The surface this binder covers on polyamine N-acetyltransferase 1, from Saccharomycetales, runs from a helix near the N-terminus across a short strand to helices further along the chain. It mixes leucines and aromatic rings with acidic side chains. Every structure and binding outcome here is computed, and nothing has been measured.

Target sequence: MTQPMRPCATDSLYKDLEAKYGLREVQLPENMHLRPLNVFDLDAVDELEAAAFSPSERASRERIEYRLRTCPELCLGLFKREYVWDEEASEGAVGVAAAKATECKETIVGHILATKMLTDTIVDEAMEIPDLDKRGIPVNKSDKRGHQETGRFIGIHAVAIHPDFQRMGLGFVMLKDYVQSLFSLQTADGISIIVHDKYVSFYERNGFENRGKSECQYAGSTWLDMYLPFDTYDDRSWE

The starting design is a 72-residue minibinder with three helices: MSNLDYEEFFEEAYKVAKKPFKNADELIDEVDKVIKEIFKKQNLELTEEQLEKYKRYFIINVVYLMRGLKKQ

The predicted pose of the binder on its target:
């Protein structure tokens, strides 16, 4: 007989919220968790983007910051927790002060970055940034570049897992959680992504349909359009 | 075009995730108040459609944060 890891201690509130909002927890290593990203994650996300993608395909720091400031609700992080020595606090210390208590810190392991679009197809303009004023607001509200707040389609720009953690099934789990949480957010009709041919079967396992060669020429690469419609999304994929 | 500064949103979600509530309805009522106050502080208009959107996002954030706190 299998016992729950945390029987009854958090069941009433935690589980009620999950049930009410249609959220199911994915299985992760005990030292890992998911959470939405925010602008304070910029350095970590930028480093992971550089580690996971070629220079030509990775997003610039400016594009990452734009997404994290503009539409963080569309951006997800996978983190590992580790107990680390606080090197900054102990750097000037000798002897006893070097025994500073271990702190639990988050280290990013994966991320998904996205924006909203007016159509279900990622085009080059969707990957770009509009002209922004000092407050980070588009100078021209009709600018077709970047995030379209009134759009009904989510365009994923990046799905990254740190190279040291690849081939462990973490990408599948992170994307599965992402799809479920964005379905529950109820702001979109579906999710689009552009992928290299070698990743088609990975996205098909997560419910994306292959729509063939994309017109998007981002980074000078050849892409395939893939799309996950929410009107046919089925919670039973969790079984 | 969202002018919302999400920093305060995230900070408040973290506080809510740590609070004791009797049930989900009490938490949801608190979230409603928090979102309205954030928009008021930022001098932003808040439609009923926007309120529902941001309540969902806030509560989803809270669930993620509770999962992380539970594992510590």
């Amino acid at each position: 007989m299998t016992q729950p890891m945390r029987p009854c201690a958090t069941d009433s509130l935690y589980k009620d919220l999950e049930a009410k909002y249609g959220l199911r927890e994915v299985q992760l290593p005990e030292n890992m968790h998911l959470r939405p990203l925010n602008v304070f994650d910029l350095d970590a996300v930028d480093e992971l983007e550089a580690a996971a993608f070629s220079p030509s395909e990775r997003a610039s720091r400016e594009r990452i910051e734009y997404r994290l400031r503009t539409c963080p609700e569309l951006c997800l992080g996978l983190f590992k927790r580790e107990y680390v020595w606080d090197e900054e606090a102990s750097e000037g210390a000798v002897g006893v002060a070097a025994a500073k208590a271990t702190e639990c810190k988050e280290t990013i392991v994966g991320h998904i970055l996205a924006t909203k679009m007016l159509t279900d197809t990622i085009v080059d303009e969707a990957m770009e940034i509009p002209d922004l004023d000092k407050r980070g607001i588009p100078v021209n509200k009709s600018d077709k570049r970047g995030h379209q707040e009134t759009g009904r389609f989510i365009g994923i720009h990046a799905v990254a897992i740190h190279p040291d953690f690849q081939r462990m099934g973490l990408g599948f789990v992170m994307l599965k959680d992402y799809v479920q949480s964005l379905f529950s957010l109820q702001t979109a009709d579906g999710i689009s992504i552009i992928v290299h041919d070698k990743y088609v079967s990975f996205y098909e396992r997560n419910g994306f349909e292959n729509r063939g060669k994309s017109e998007c020429q981002y980074a000078g690469s050849t892409w395939l359009d893939m799309y996950l419609p929410f009107d046919t999304y089925d919670d039973r994929s969790w079984e | 075009m969202s002018n919302l500064d999400y920093e305060e949103f995230f900070e408040e979600a973290y506080k809510v995730a740590k609070k004791p509530f009797k049930n989900a309805d009490e938490l949801i009522d608190e979230v409603d108040k928090v979102i309205k106050e954030i928009f008021k502080k930022q001098n932003l208009e808040l439609t009923e459609e926007q309120l529902e959107k941001y309540k969902r996002y806030f509560i989803i954030n809270v669930v993620y944060l509770m999962r992380g706190l539970k594992k510590q």

Each mutant is built on and compared with the template, meaning the best design so far. Swapped residues belong to the binder, and the partners they touch belong to the target.

For the I28P, K71G, Q72H mutant, binding probably deteriorates sharply. Ile28 in helix 2 rests on Lys20 and Tyr21, which proline only grazes. At the C-terminus, Gly71 gives up a salt bridge to Glu25, while His72 trades Arg81 for Tyr83. Proline and glycine both tend to destabilize helices, so either could be responsible.

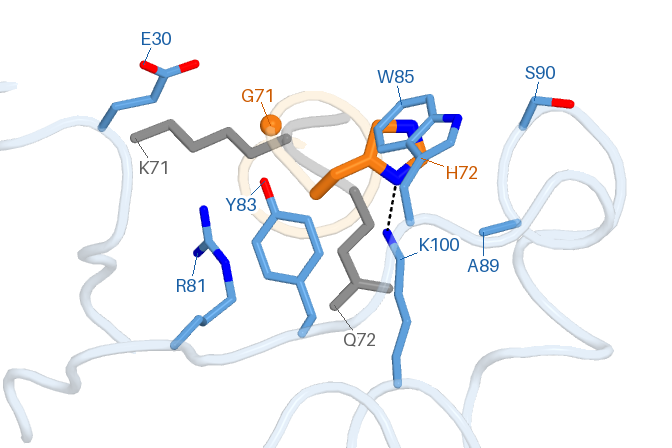
Q72H and K71G near target Arg81 and Tyr83, with old side chains gray, new ones orange and target residues blue. In every panel, a dashed line is a polar contact in that particular model; only those that persist from model to model count as bonds in the text.

The Y6F, D25E, Y54F mutant is predicted to lose a great deal of affinity. Tyr6 in helix 1 lies against Pro72 and hydrogen bonds to Glu73. Phenylalanine keeps Pro72 and reaches Val39 and Phe40, but lacks the hydroxyl for that bond, and the binder shifts. The other swaps remove only faint contacts, which makes Y6F a suspect.

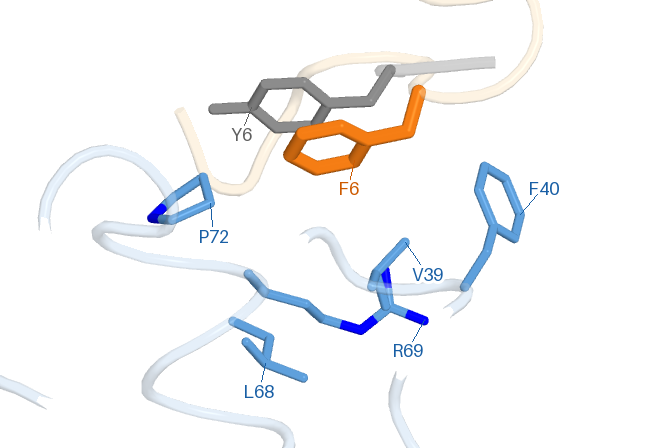
Y6F near target Val39, Phe40 and Pro72, with the old binder laid onto the new pose.

Introduce N3L and you get no real shift in predicted binding. Asn3, in the N-terminal loop, leans on Ile137, whereas leucine just brushes that area. This contact seems to matter little.

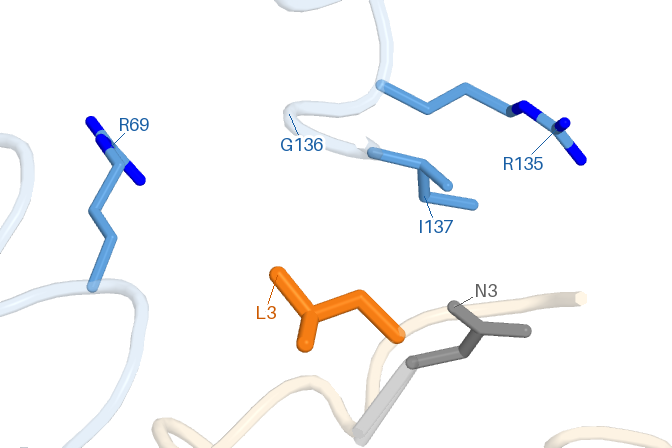
N3L beside target Arg69, Arg135 and Ile137.

Against the template, Y6G, V63R, K71W likely loses by a wide margin. Gly6 has no steady contact, and Trp71 exchanges the Glu25 salt bridge for packing on Met5 and Arg81. Val63 in helix 3 sits on Leu17 and Leu23; arginine leaves Leu17 and pairs with Glu18 and Asp177. The binder moves, and the new salt bridges apparently cannot offset the losses.

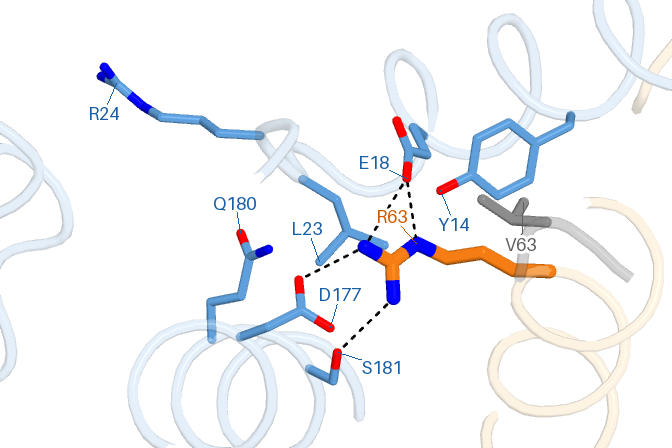
V63R among target Glu18, Leu23 and Asp177.

E7F, Y57I, I60S makes modelled binding no different. Phe7 keeps the Phe40 contact and adds Asn38, and Ile57 covers Glu73 and Leu185 as tyrosine does. Ser60 largely gives up isoleucine's packing on Leu23, Ser184 and Leu185. Either that packing is dispensable or the other swaps compensate.

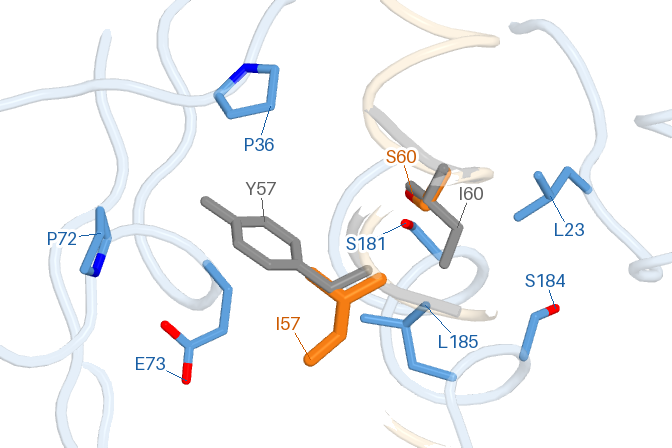
I60S and Y57I near target Leu23, Glu73 and Leu185.

Predicted binding with R67N worsens greatly. Arg67 in helix 3 lies along Tyr14 and Glu25 and forms a salt bridge with Glu18. Short, neutral asparagine retains only Tyr14, and the pose changes. Since this is a lone swap, it suggests that the acidic patch needs arginine's reach, charge or both.

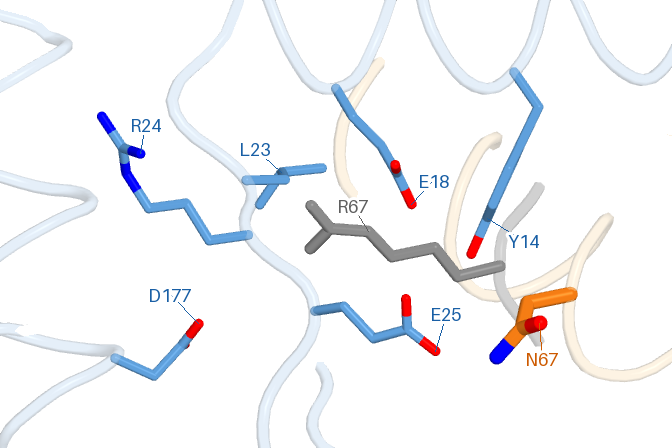
R67N facing target Tyr14, Glu18 and Glu25.

For the L27I, I59T, G68Q mutant, binding probably falls a long way. Leu27 spans Leu13 and Leu17, but isoleucine reaches only Leu13. Thr59 still meets Tyr21, with a smaller, more polar side chain, and Gln68 finds no lasting partner. The binder shifts, perhaps because its hydrophobic fit to the target's first helix is poorer.

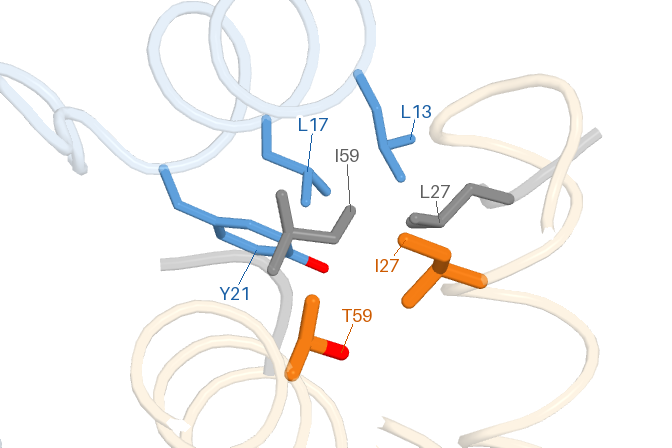
L27I and I59T against target Leu13, Leu17 and Tyr21.

The A24S mutant is expected to keep the template's affinity. Serine preserves alanine's contact with Leu17 in helix 2 and adds hydrogen bonds to Asp16 and Lys20. These may merely replace bonds to water, leaving no net gain.

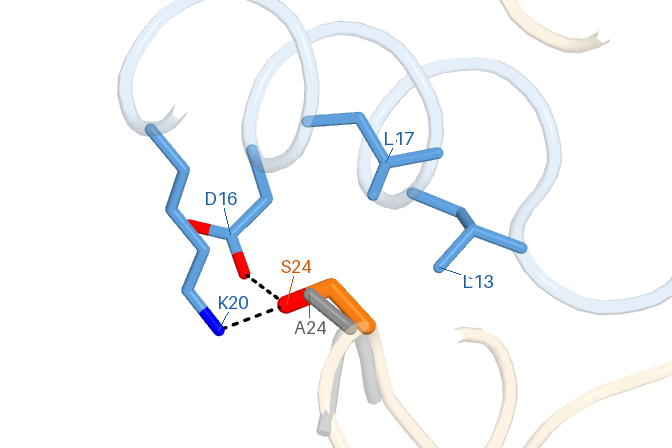
A24S beside target Asp16, Leu17 and Lys20.

Introduce R67Q and you get a steep decline in predicted binding. Glutamine is long enough to hydrogen bond to Tyr14 and Glu18, yet the salt bridge and Glu25 contact go, and the binder again moves. Taken with R67N, this points to the positive charge as what matters.

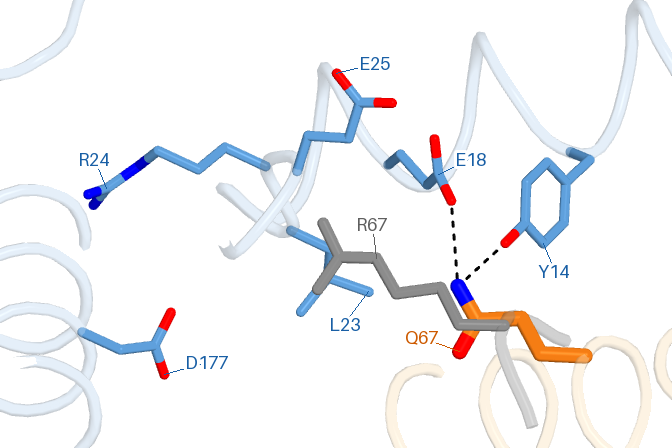
R67Q facing target Tyr14, Glu18 and Glu25.

Against the template, I28Q, Y64I, K71H likely ties. Gln28 replaces packing with a hydrogen bond to Tyr21, and His71 lets go of Glu25. Tyr64 in helix 3 lies across Leu34, Arg35, Pro36 and Leu76 and hydrogen bonds to Asp177 and Ser181, while isoleucine hardly touches the site. The pose shifts too, and even binder Tyr6 loses its bond to Glu73. The contacts do not explain the tie.

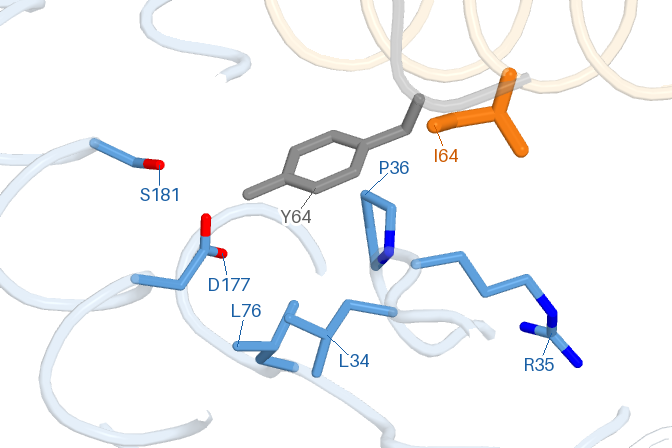
Y64I near target Leu34, Pro36, Asp177 and Ser181.

F21Y makes predicted binding no different. Either ring, in the loop before helix 2, rests on Leu13, and the added hydroxyl finds no target partner.

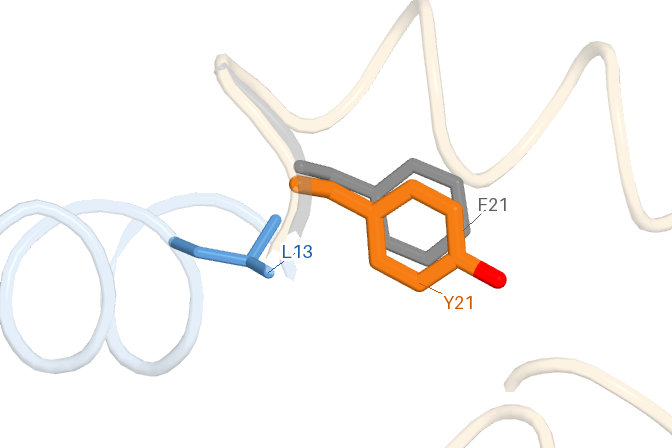
F21Y next to target Leu13.

Modelled binding with S2E improves, and this mutant becomes the template. Ser2 only skims Glu149, whereas glutamate packs against Thr70 and Pro138, and binder Met1 gains a backbone hydrogen bond with Thr70. Anchoring the N-terminal loop plausibly outweighs the repulsion from nearby Glu149.

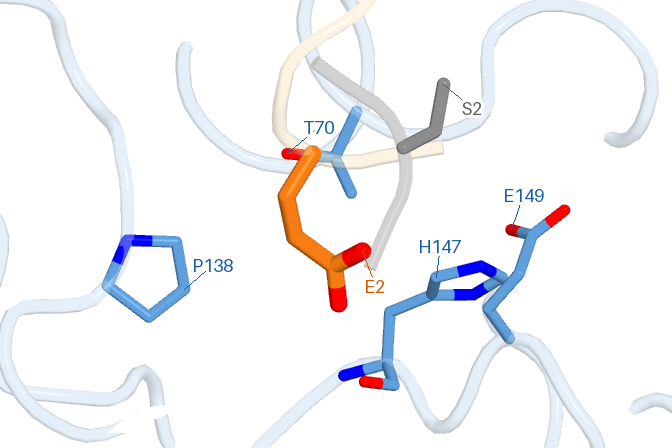
S2E among target Thr70, Pro138 and Glu149.

For the K18R, Y57L, K71R mutant, binding probably deteriorates. Position 18 stays off the interface, Leu57 keeps Glu73 and adds Leu185, and Arg71 preserves the Glu25 salt bridge. Those contacts offer no clear cause. Elsewhere, though, binder Met1 loses its bond to Thr70 and binder Glu2 leaves Pro138, so the N-terminal anchor may have loosened.

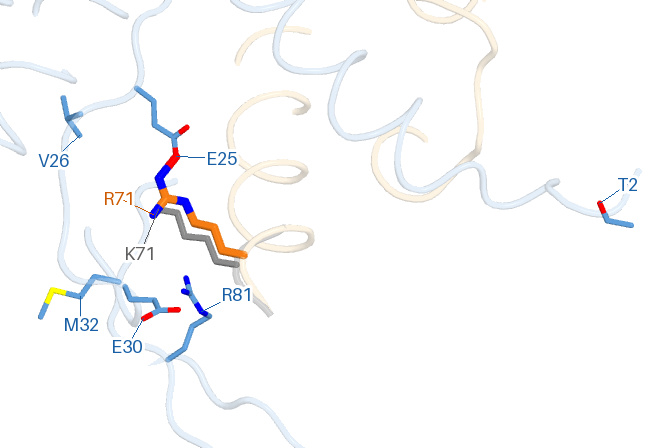
K71R near target Glu25 and Arg81.

The E7V, G68A, Q72L mutant should, by prediction, keep the template's affinity. Val7 holds Phe40 but drops Val39, while Ala68 and Leu72 add contacts with His33 and Tyr83 respectively. This extra packing at the edge seems to count for little.

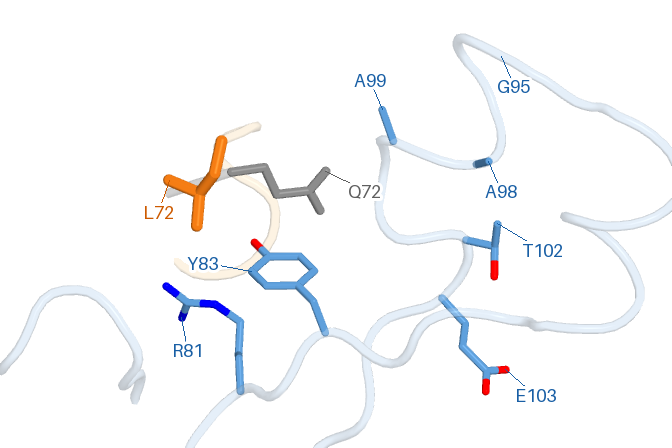
Q72L near target Arg81 and Tyr83.

Introduce E2H and you get a decline in predicted binding. Histidine abandons Thr70 and Pro138 and only grazes Ile137, and binder Met1 loses its backbone hydrogen bonds to Thr70 and Glu149. Removing the like charge brings no net benefit, which supports an anchoring role for glutamate.

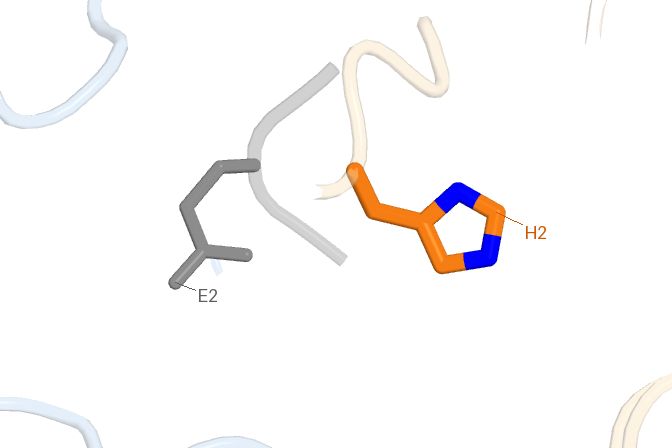
E2H with the old binder laid onto the new pose and no target residue close enough to draw.

Against the template, I35V, Y57F, Y64K likely wins, and all three swaps are carried forward. Position 35 has no steady target contact either way. Phe57 stays on Glu73 and adds Pro36. Lys64 keeps tyrosine's contacts with Leu34 and Arg35, gives up Pro36 and Leu76, and forms a salt bridge with Asp177 and a hydrogen bond to Ser181. A greasy stem with a charged tip suits that site, though no mutant separates its effect from the other swaps.

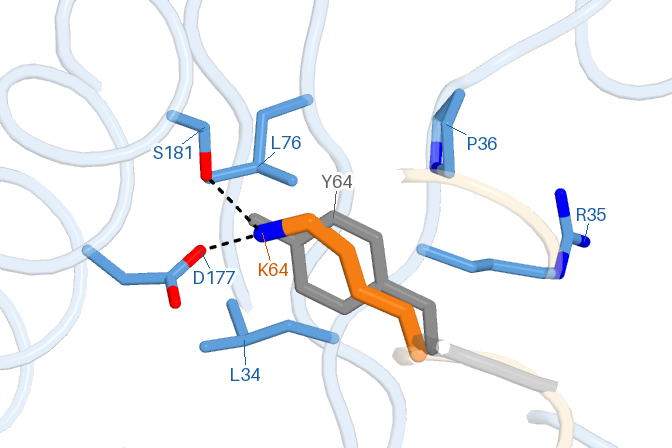
Y64K among target Leu34, Arg35, Asp177 and Ser181.

L4V, K71E, Q72L makes predicted binding weaker. Val4 loses a faint touch on Arg69, and Leu72 drifts from Tyr83 toward Val96 and Ala97. Glu71 leaves Glu25 and Arg81, and the N-terminal anchor slips again. Since the mutant containing K71H ties without the Glu25 bridge, repulsion or the loosened anchor is a likelier cause than the missing bridge alone.

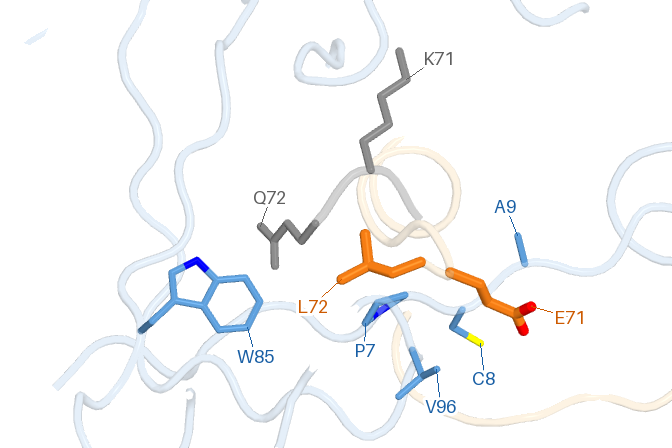
K71E and Q72L near target Pro7, Trp85 and Val96, with the old binder laid onto the new pose.

The best design overall carries S2E, I35V, Y57F and Y64K. It is predicted to bind far better than the start, with a confidently modelled interface: MENLDYEEFFEEAYKVAKKPFKNADELIDEVDKVVKEIFKKQNLELTEEQLEKYKRFFIINVVKLMRGLKKQ

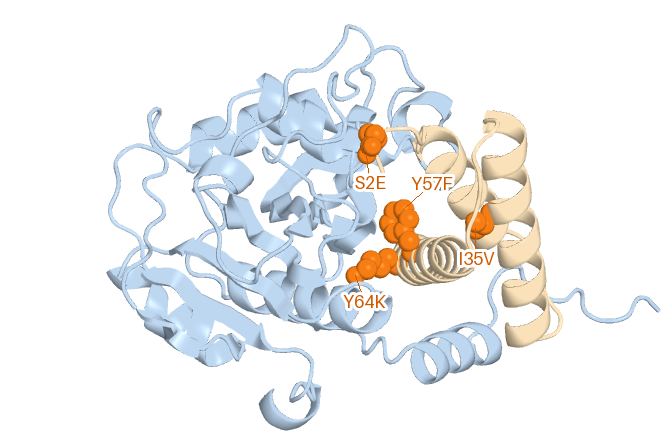
The whole final complex, with the target pale blue, the binder pale orange and side chains that differ from the start as orange spheres.

The predictions favor a helix 3 that presents long, positive side chains to the target's acids. The clearest case is binder Arg67, which in the final model pairs with Glu18 and Asp177 and lies on Tyr14. Binder Lys64 at Asp177 fits the same pattern, with less direct evidence, as does binder Lys71 at Glu25. They also favor glutamate at binder position 2, against Pro138, where it appears to hold the N-terminus onto Thr70.

Support from combined swaps is weaker, but it favors keeping binder Tyr6 by Pro72 and Glu73, phenylalanine at 57 by Pro36, and hydrophobic side chains at 27, 59 and 63 over target Leu17, Tyr21 and Leu23. Binder positions 3, 7, 21 and 24 tolerate the swaps tried. Above all, the predictions argue against neutral amides at 67 and histidine at 2, and more tentatively against proline at 28 or an acid at 71.